# Substitutions in an antibody Fv against a pyridoxamine 5'-phosphate oxidase family protein

The starting design was an antibody Fv modelled against a pyridoxamine 5'-phosphate oxidase family protein from Latilactobacillus curvatus.

Target: MRKFQKFVNQTNEMMLSTSDENGQPSSRQMRFIVLDDAPNIWYFGTAPDTPKIEELDRGLAAIHTMPTSEGMTIASSRLRVYRAQYKLDELADYYNAQVPGFMDSLSAEDREREIIYAIELKSARLDSWTQHEEVTFIND

Starting Fv: VH: EVHLVESGGALVKPGGSLKLSCAASGFNFGFRSASWVRQTPDKRLEWVATIFQGGSLIYYPDSVKGQFTISRDNAKNTLYLQMSSLKSEDTAMYYCSIKDISGPRYWGQGTSVTVSS VL: DVLMTQTPLSLPVSLGDQASISCKSSQSLLNFKGINLLEWYLQKPGQSPKLLVYKASNRFSGVPDRFSGSGSGTDFTLKISRVEAEDLGTYYCFQTVYYPYAFGGGTKLEIK

Predicted starting complex, target first:
Amino acid sequence: MRKFQKFVNQTNEMMLSTSDENGQPSSRQMRFIVLDDAPNIWYFGTAPDTPKIEELDRGLAAIHTMPTSEGMTIASSRLRVYRAQYKLDELADYYNAQVPGFMDSLSAEDREREIIYAIELKSARLDSWTQHEEVTFIND
Amino acid sequence: EVHLVESGGALVKPGGSLKLSCAASGFNFGFRSASWVRQTPDKRLEWVATIFQGGSLIYYPDSVKGQFTISRDNAKNTLYLQMSSLKSEDTAMYYCSIKDISGPRYWGQGTSVTVSS
Amino acid sequence: DVLMTQTPLSLPVSLGDQASISCKSSQSLLNFKGINLLEWYLQKPGQSPKLLVYKASNRFSGVPDRFSGSGSGTDFTLKISRVEAEDLGTYYCFQTVYYPYAFGGGTKLEIK
């Protein structure tokens, strides 16, 4: 838990893997933010009307972060993806602090249309070349 | 304006069951973590449950774990507390609370639960 | 479990006095982002608790500026610069960093 909390503060970028209805995988790099009270719930926005939306709405995905400054990665496939029903502008302070420039890269119209997803991690692996740890966040 | 209204409090006998509800308005309930807090007759405040917005991250203190079940229905903007095997020490005013994304908490008016033979 | 200790248990004052209420935790209340998740509440007789301060020092909307919260880590203080009659009641601190979440035992602010 303490290592996870430390390293989640050192990353804002992940490879998000999803699959279509036939099981064909696809991946893309996504930026994410974390709010103040749950380090294992990550939020990201995406534009509407893309194939990614249908894949995310199935609720299954895998993530793997870029390495932190200490060479640690966070990975999970025990997670849930769901629409968080936030407007992007409600998250602006978090984006401005954690992903500088992201809010400014979008027009007001694009910000209004952004769909916010939450990724709720049930467990995670923390990996480096020499260390491996698993953290579990559910079943209480 | 955020508005929370608890209901379902009653007088029950020991061993009984009760389900409390909290109706929320003035914000999108699905964006927020929600909690139940009770105040016992000696005026102590005790946190008894939290549920996060997705409905699957749920936490209890040991004093009520296995006895209380928190749940939410985001489509109805409603929070629930299912209480079972009630004991006299569960007698309290039960408040729901909702945490705003920016950090403040809002509380309802409370609903009274009395467990007495 | 985090122990939350409030002092004093009772604080008699005259109107217009400054009042100071202490809350100490057995563990640091800095969360994973370095934010103090400590709240202050006032409960008047017959009412629910009302939020005064969140994140240790942020005054909630509509709370008079005579209320100020301060402190970090394990030691927190709520100050009232000029006590008014509407400030009388019981004050609670509340932490939401560690499960179980915990309140302090309360401080009753009352007239001498």

Light-chain CDR-L1 lay along the target's Val34–Pro39 loop, and heavy-chain CDR-H3 reached that loop and Tyr86. CDR-H1 rested on the target's Ala84–Tyr86, while CDR-H2 covered strands bearing Ile41, Tyr43, Tyr82 and Glu120. Numbering is sequential along each chain.

All structures, and every gain, loss or preservation of binding, were computed rather than measured. Each variant was built on the template, the best design up to that point.

## Light-chain Phe32 to His

Introducing His for light-chain Phe32 sharply lowered the predicted affinity. In CDR-L1, Phe had packed against the target's Gln5, Val8, Val34, Asp36, Ala38 and Pro39, its backbone hydrogen-bonding to Asn9. The variant had no reliable pose; a smaller, polar ring probably suited this partly hydrophobic patch poorly.

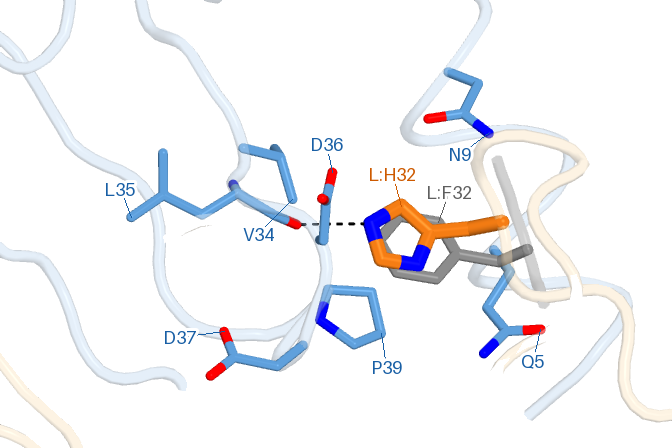
Light-chain Phe32 (gray) to His (orange), with target residues including Gln5, Val34 and Pro39 in blue. These views use one predicted model apiece and draw its polar contacts as dashes; a bond that most other predictions lack is treated as absent in the text.

## Heavy-chain Ile101 to Phe

For heavy-chain Ile101 to Phe, the predicted binding outlook was negative. This CDR-H3 residue kept its packing on the target's Leu35 and Tyr86 and added Tyr94. The contacts alone did not explain the loss, though the rigid ring may have fitted less comfortably.

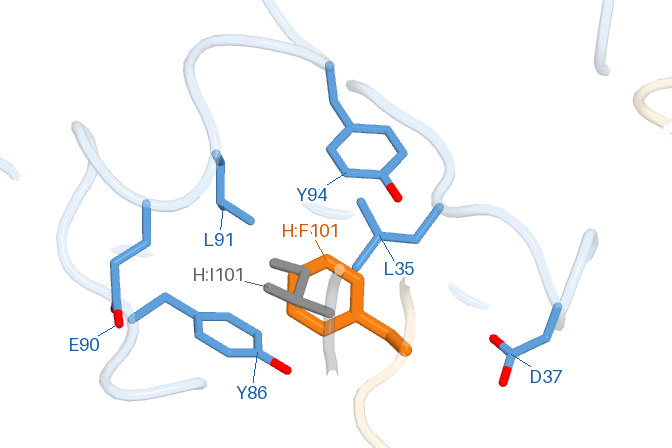
Heavy-chain Ile101 to Phe, near target Leu35, Tyr86 and Tyr94.

## Heavy-chain Ile58 to Lys, light-chain Phe32 to Tyr

Compared with the template, the variant carrying heavy-chain Ile58 to Lys and light-chain Phe32 to Tyr showed a large loss of predicted affinity. Ile58, in CDR-H2, had only grazed the target's Asp140. Burying Tyr's hydroxyl could have been costly, but no dependable pose emerged and the two effects were inseparable.

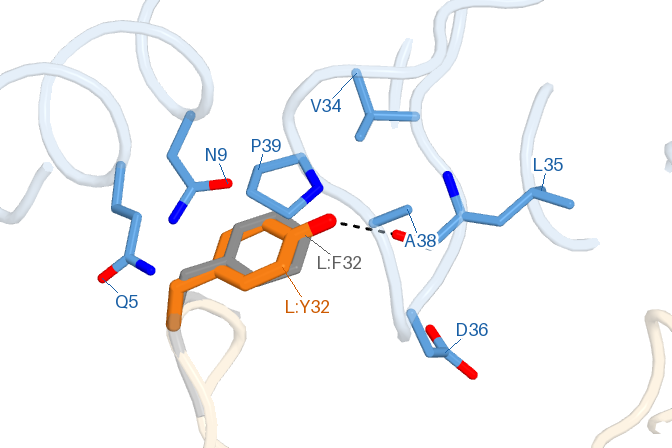
Light-chain Phe32 to Tyr, near target Gln5, Val34 and Pro39.

## Heavy-chain Ser56 to Arg, light-chain Phe32 to Ile

Modelled together, heavy-chain Ser56 to Arg and light-chain Phe32 to Ile appeared to impair binding severely. The pair replaced a small hydrogen-bonding partner of the target's Glu120 and removed the CDR-L1 ring. The pose became uncertain, and either substitution could have been responsible.

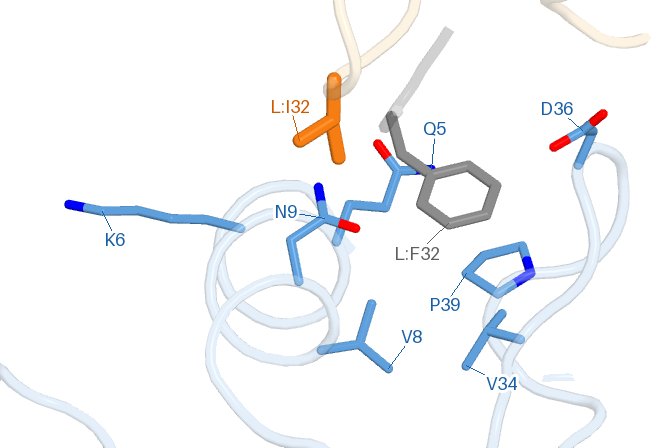
Light-chain Phe32 to Ile, laid onto the earlier design's pose near target Gln5, Val8 and Val34.

## Heavy-chain Ile101 to Trp

With Trp replacing heavy-chain Ile101, the predicted hold loosened greatly. Trp added packing on the target's Leu91 and Tyr94 and a hydrogen bond to Tyr86. Other bonds formed too, but heavy-chain Gln53 lost its bond to target Tyr43, and heavy-chain Lys99 its salt bridge to target Asp37. The bulk presumably shifted the interface.

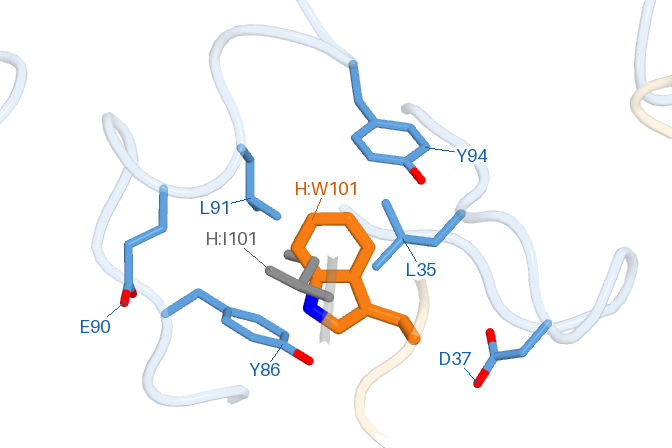
Heavy-chain Ile101 to Trp, near target Tyr86, Leu91 and Tyr94.

## Heavy-chain Phe31 to Asn and Ser56 to Thr, light-chain Leu29 to Val

The variant with heavy-chain Phe31 to Asn and Ser56 to Thr, plus light-chain Leu29 to Val, was expected to bind more avidly and became the template. In CDR-H1, Asn31 gave up packing on the target's Ala84 but hydrogen-bonded to the Gln85 backbone, as heavy-chain Asn28 now did too. Thr56 kept the bond to target Glu120, and position 29 made no steady contact either way. Amides suit exposed backbone, though no substitution could be credited alone.

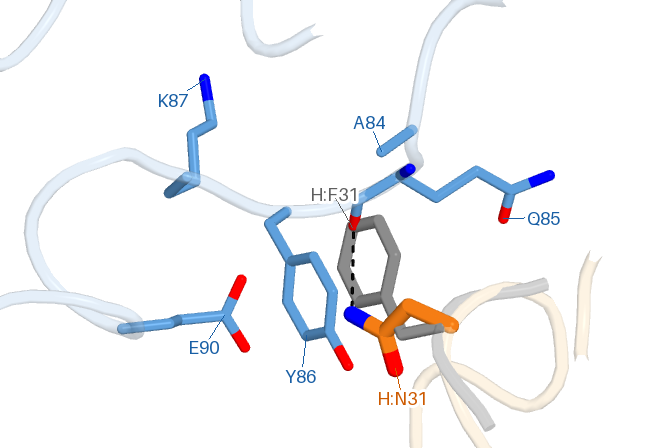
Heavy-chain Phe31 to Asn, beside target Ala84, Gln85 and Tyr86.

## Heavy-chain Gln53 to Glu and Pro104 to Ala

Introducing heavy-chain Gln53 to Glu and Pro104 to Ala raised the predicted affinity, and both were carried forward. Gln had hydrogen-bonded to the target's Tyr43; Glu engaged Tyr82 as well, as befits a carboxylate facing two hydroxyls. Position 104 stayed off the target, but an effect on CDR-H3 shape remained possible.

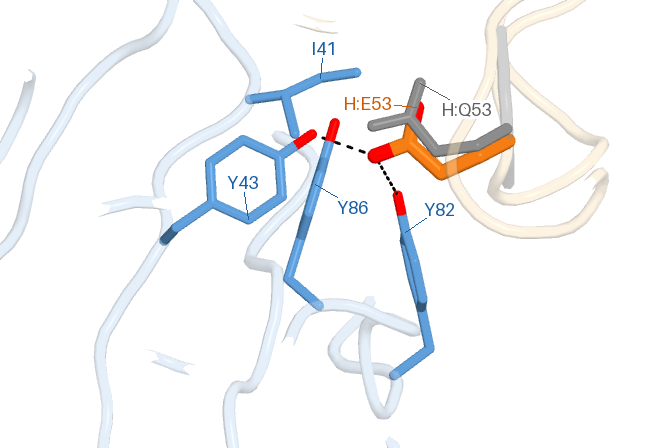
Heavy-chain Gln53 to Glu, near target Tyr43 and Tyr82.

## Heavy-chain Phe52 to Leu and Glu53 to Asn, light-chain Phe32 to Ser

For heavy-chain Phe52 to Leu and Glu53 to Asn with light-chain Phe32 to Ser, the computed outlook was strongly negative. Phe52 had covered the target's Asp37, Ala38 and Ile41. Losing both rings and shortening the tyrosines' partner probably removed too much together; no convincing pose remained.

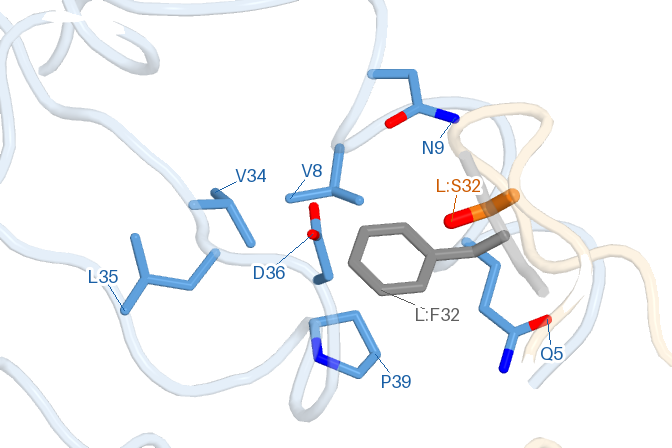
Light-chain Phe32 to Ser, laid onto the earlier design's pose near target Val8, Val34 and Pro39.

## Heavy-chain Asn28 to Leu

Relative to the template, heavy-chain Asn28 to Leu left the predicted affinity about the same and was not kept. Packing on the target's Gln85 replaced the hydrogen bond to its backbone, apparently an even trade.

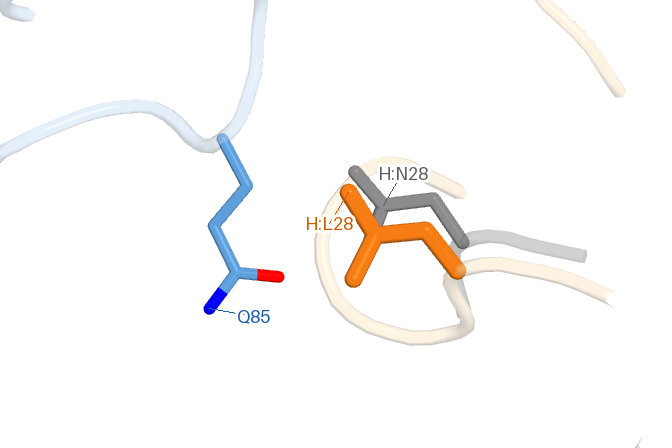
Heavy-chain Asn28 to Leu, beside target Gln85.

## Light-chain Leu37 to Met

In the model, light-chain Leu37 to Met seemed to leave binding unaffected, so the template stood. Leu had brushed the target's Asp36 and Asp37, and Met only Asp37, so little was probably at stake.

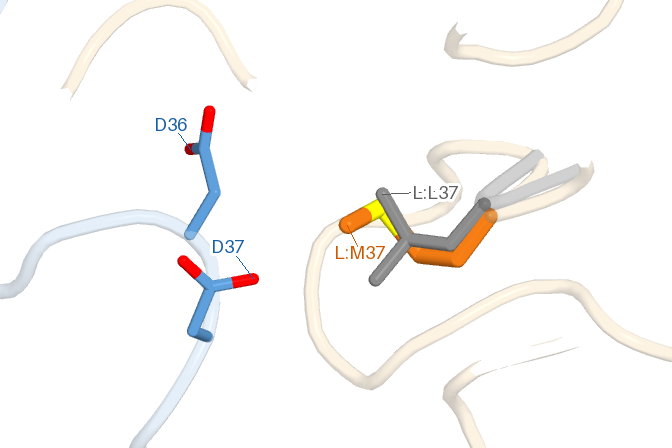
Light-chain Leu37 to Met, near target Asp36 and Asp37.

## Light-chain Asn31 to Tyr

Once light-chain Asn31 became Tyr, the computed grip weakened greatly. Packing on the target's Gln5 and Asp36 replaced Asn's hydrogen bond to the Asp36 backbone. Tyr31 also took over light-chain Phe32's contacts with target Gln5 and Asn9, suggesting that CDR-L1 had slipped.

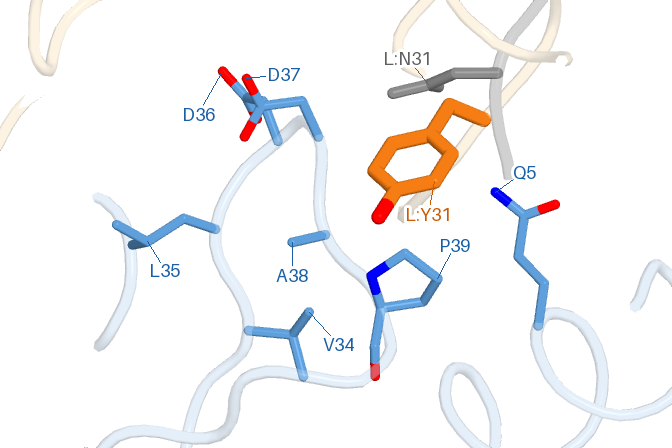
Light-chain Asn31 to Tyr, near target Gln5 and Asp36.

## Light-chain Phe32 to Ile

The variant with light-chain Phe32 to Ile alone was expected to bind far less avidly. Ile touched only the target's Gln5, and neighbouring light-chain Lys33 lost its bonds to target Val34 and Asp36. Hydrophobicity without the broad ring seemed insufficient.

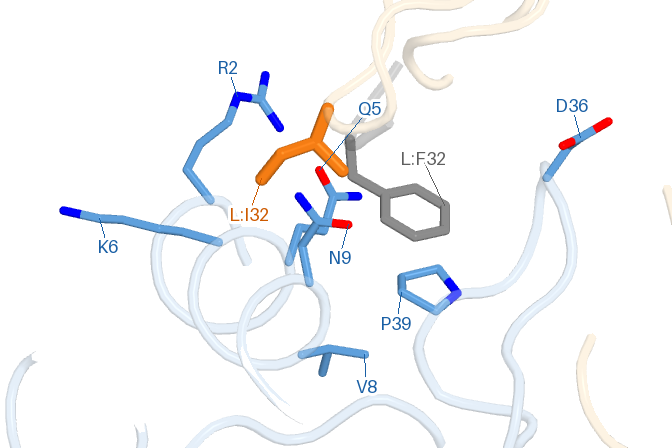
Light-chain Phe32 to Ile, near target Gln5, Val8 and Pro39.

## Heavy-chain Ser33 to Ile

Introducing Ile for heavy-chain Ser33 increased the predicted affinity, giving a new template. In CDR-H1, Ser had made no steady contact, whereas Ile packed on the target's Asp37, plausibly filling a gap. CDR-H2 also gained backbone hydrogen bonds to target Asn139, while losing one contact with Ile138.

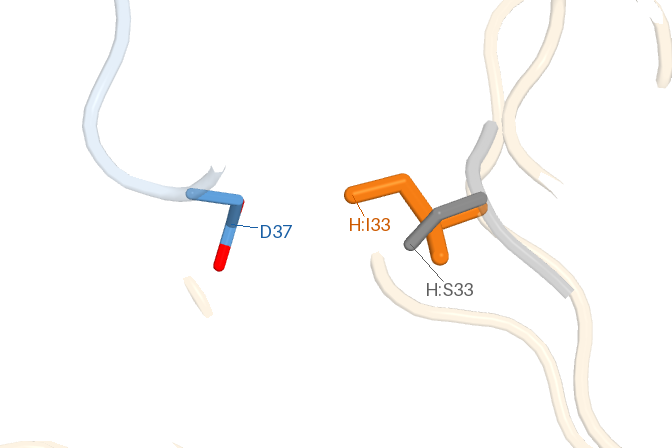
Heavy-chain Ser33 to Ile, beside target Asp37.

## Light-chain Tyr98 to Asp

The predicted outlook for light-chain Tyr98 to Asp was neutral, and Tyr stayed. Neither side chain at this CDR-L3 position made steady contact with the target.

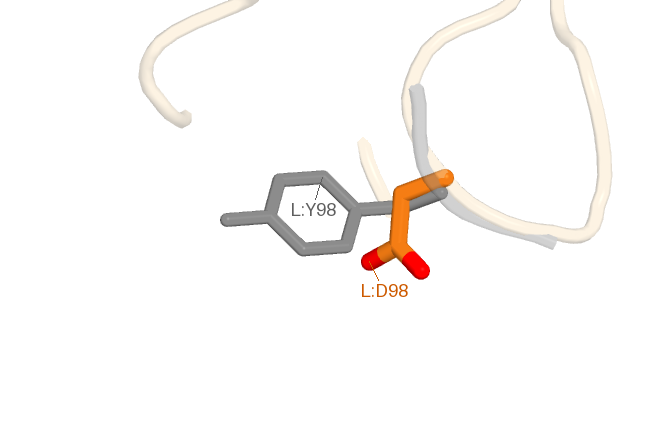
Light-chain Tyr98 to Asp, with no target residue close enough to draw.

## Heavy-chain Asn28 to Ser, Ile58 to Leu and Tyr59 to Ala

Against the template, heavy-chain Asn28 to Ser, Ile58 to Leu and Tyr59 to Ala together brought a large predicted loss of affinity. Ser28 still hydrogen-bonded to the target's Gln85. Leu58, however, lost Ile's backbone bonds to target Asn139 and Asp140, and Ala59 lost Tyr's packing and hydrogen bond at target Ile138. Heavy-chain Glu53 also let go of target Tyr82. A loosened CDR-H2 was the likely cause, though no substitution was isolated.

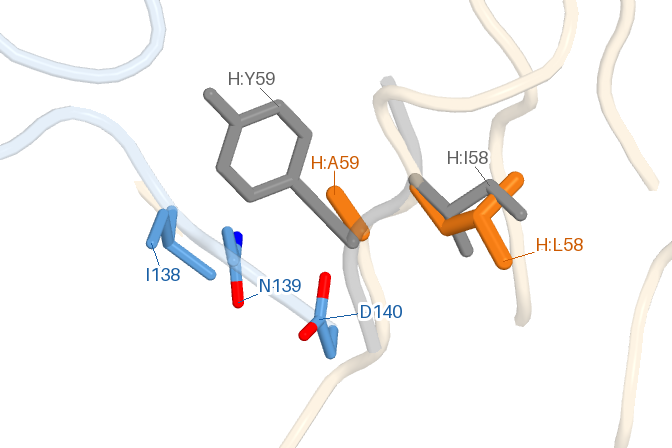
Heavy-chain Ile58 to Leu and Tyr59 to Ala, beside target Ile138, Asn139 and Asp140.

## The best design and what the target wants

The best design carried heavy-chain Phe31 to Asn, Ser33 to Ile, Gln53 to Glu, Ser56 to Thr and Pro104 to Ala, with light-chain Leu29 to Val. It was predicted to bind far better than the start, through a confidently modelled interface.

Best Fv: VH: EVHLVESGGALVKPGGSLKLSCAASGFNFGNRIASWVRQTPDKRLEWVATIFEGGTLIYYPDSVKGQFTISRDNAKNTLYLQMSSLKSEDTAMYYCSIKDISGARYWGQGTSVTVSS VL: DVLMTQTPLSLPVSLGDQASISCKSSQSVLNFKGINLLEWYLQKPGQSPKLLVYKASNRFSGVPDRFSGSGSGTDFTLKISRVEAEDLGTYYCFQTVYYPYAFGGGTKLEIK

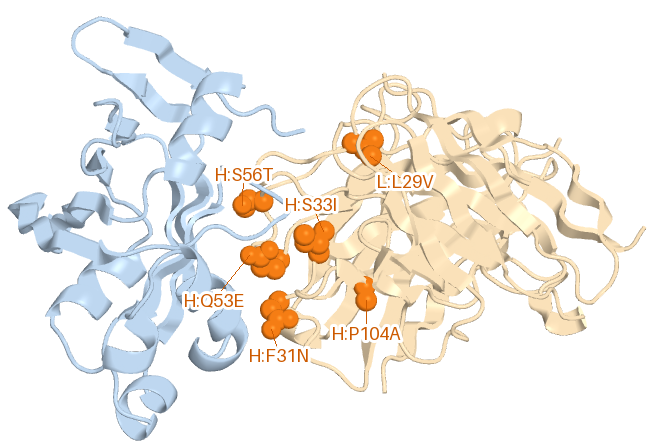
The whole final complex, target pale blue and binder pale orange, with side chains that differ from the start as orange spheres.

At the target's Val34–Pro39 loop, the predictions favored light-chain Phe32 for broad packing and light-chain Asn31 for a backbone-binding amide. Heavy-chain Ile33 and Ile101 supplied compact hydrophobic packing. Light-chain Lys33 and Lys55 paired with target Asp36, and heavy-chain Lys99 with target Asp37, though these lysines were never varied.

With less certainty, since these changed only in groups, they favored heavy-chain Asn31 at the target's Gln85 backbone, Phe52 on target Ile41, Glu53 between the target's Tyr43 and Tyr82, a small hydroxyl at 56 for target Glu120, and Ile58 and Tyr59 along the target's C-terminal tail.

The changes to avoid were replacing light-chain Phe32 and putting large rings at light-chain 31 or heavy-chain 101, where added contacts came with weaker predicted binding.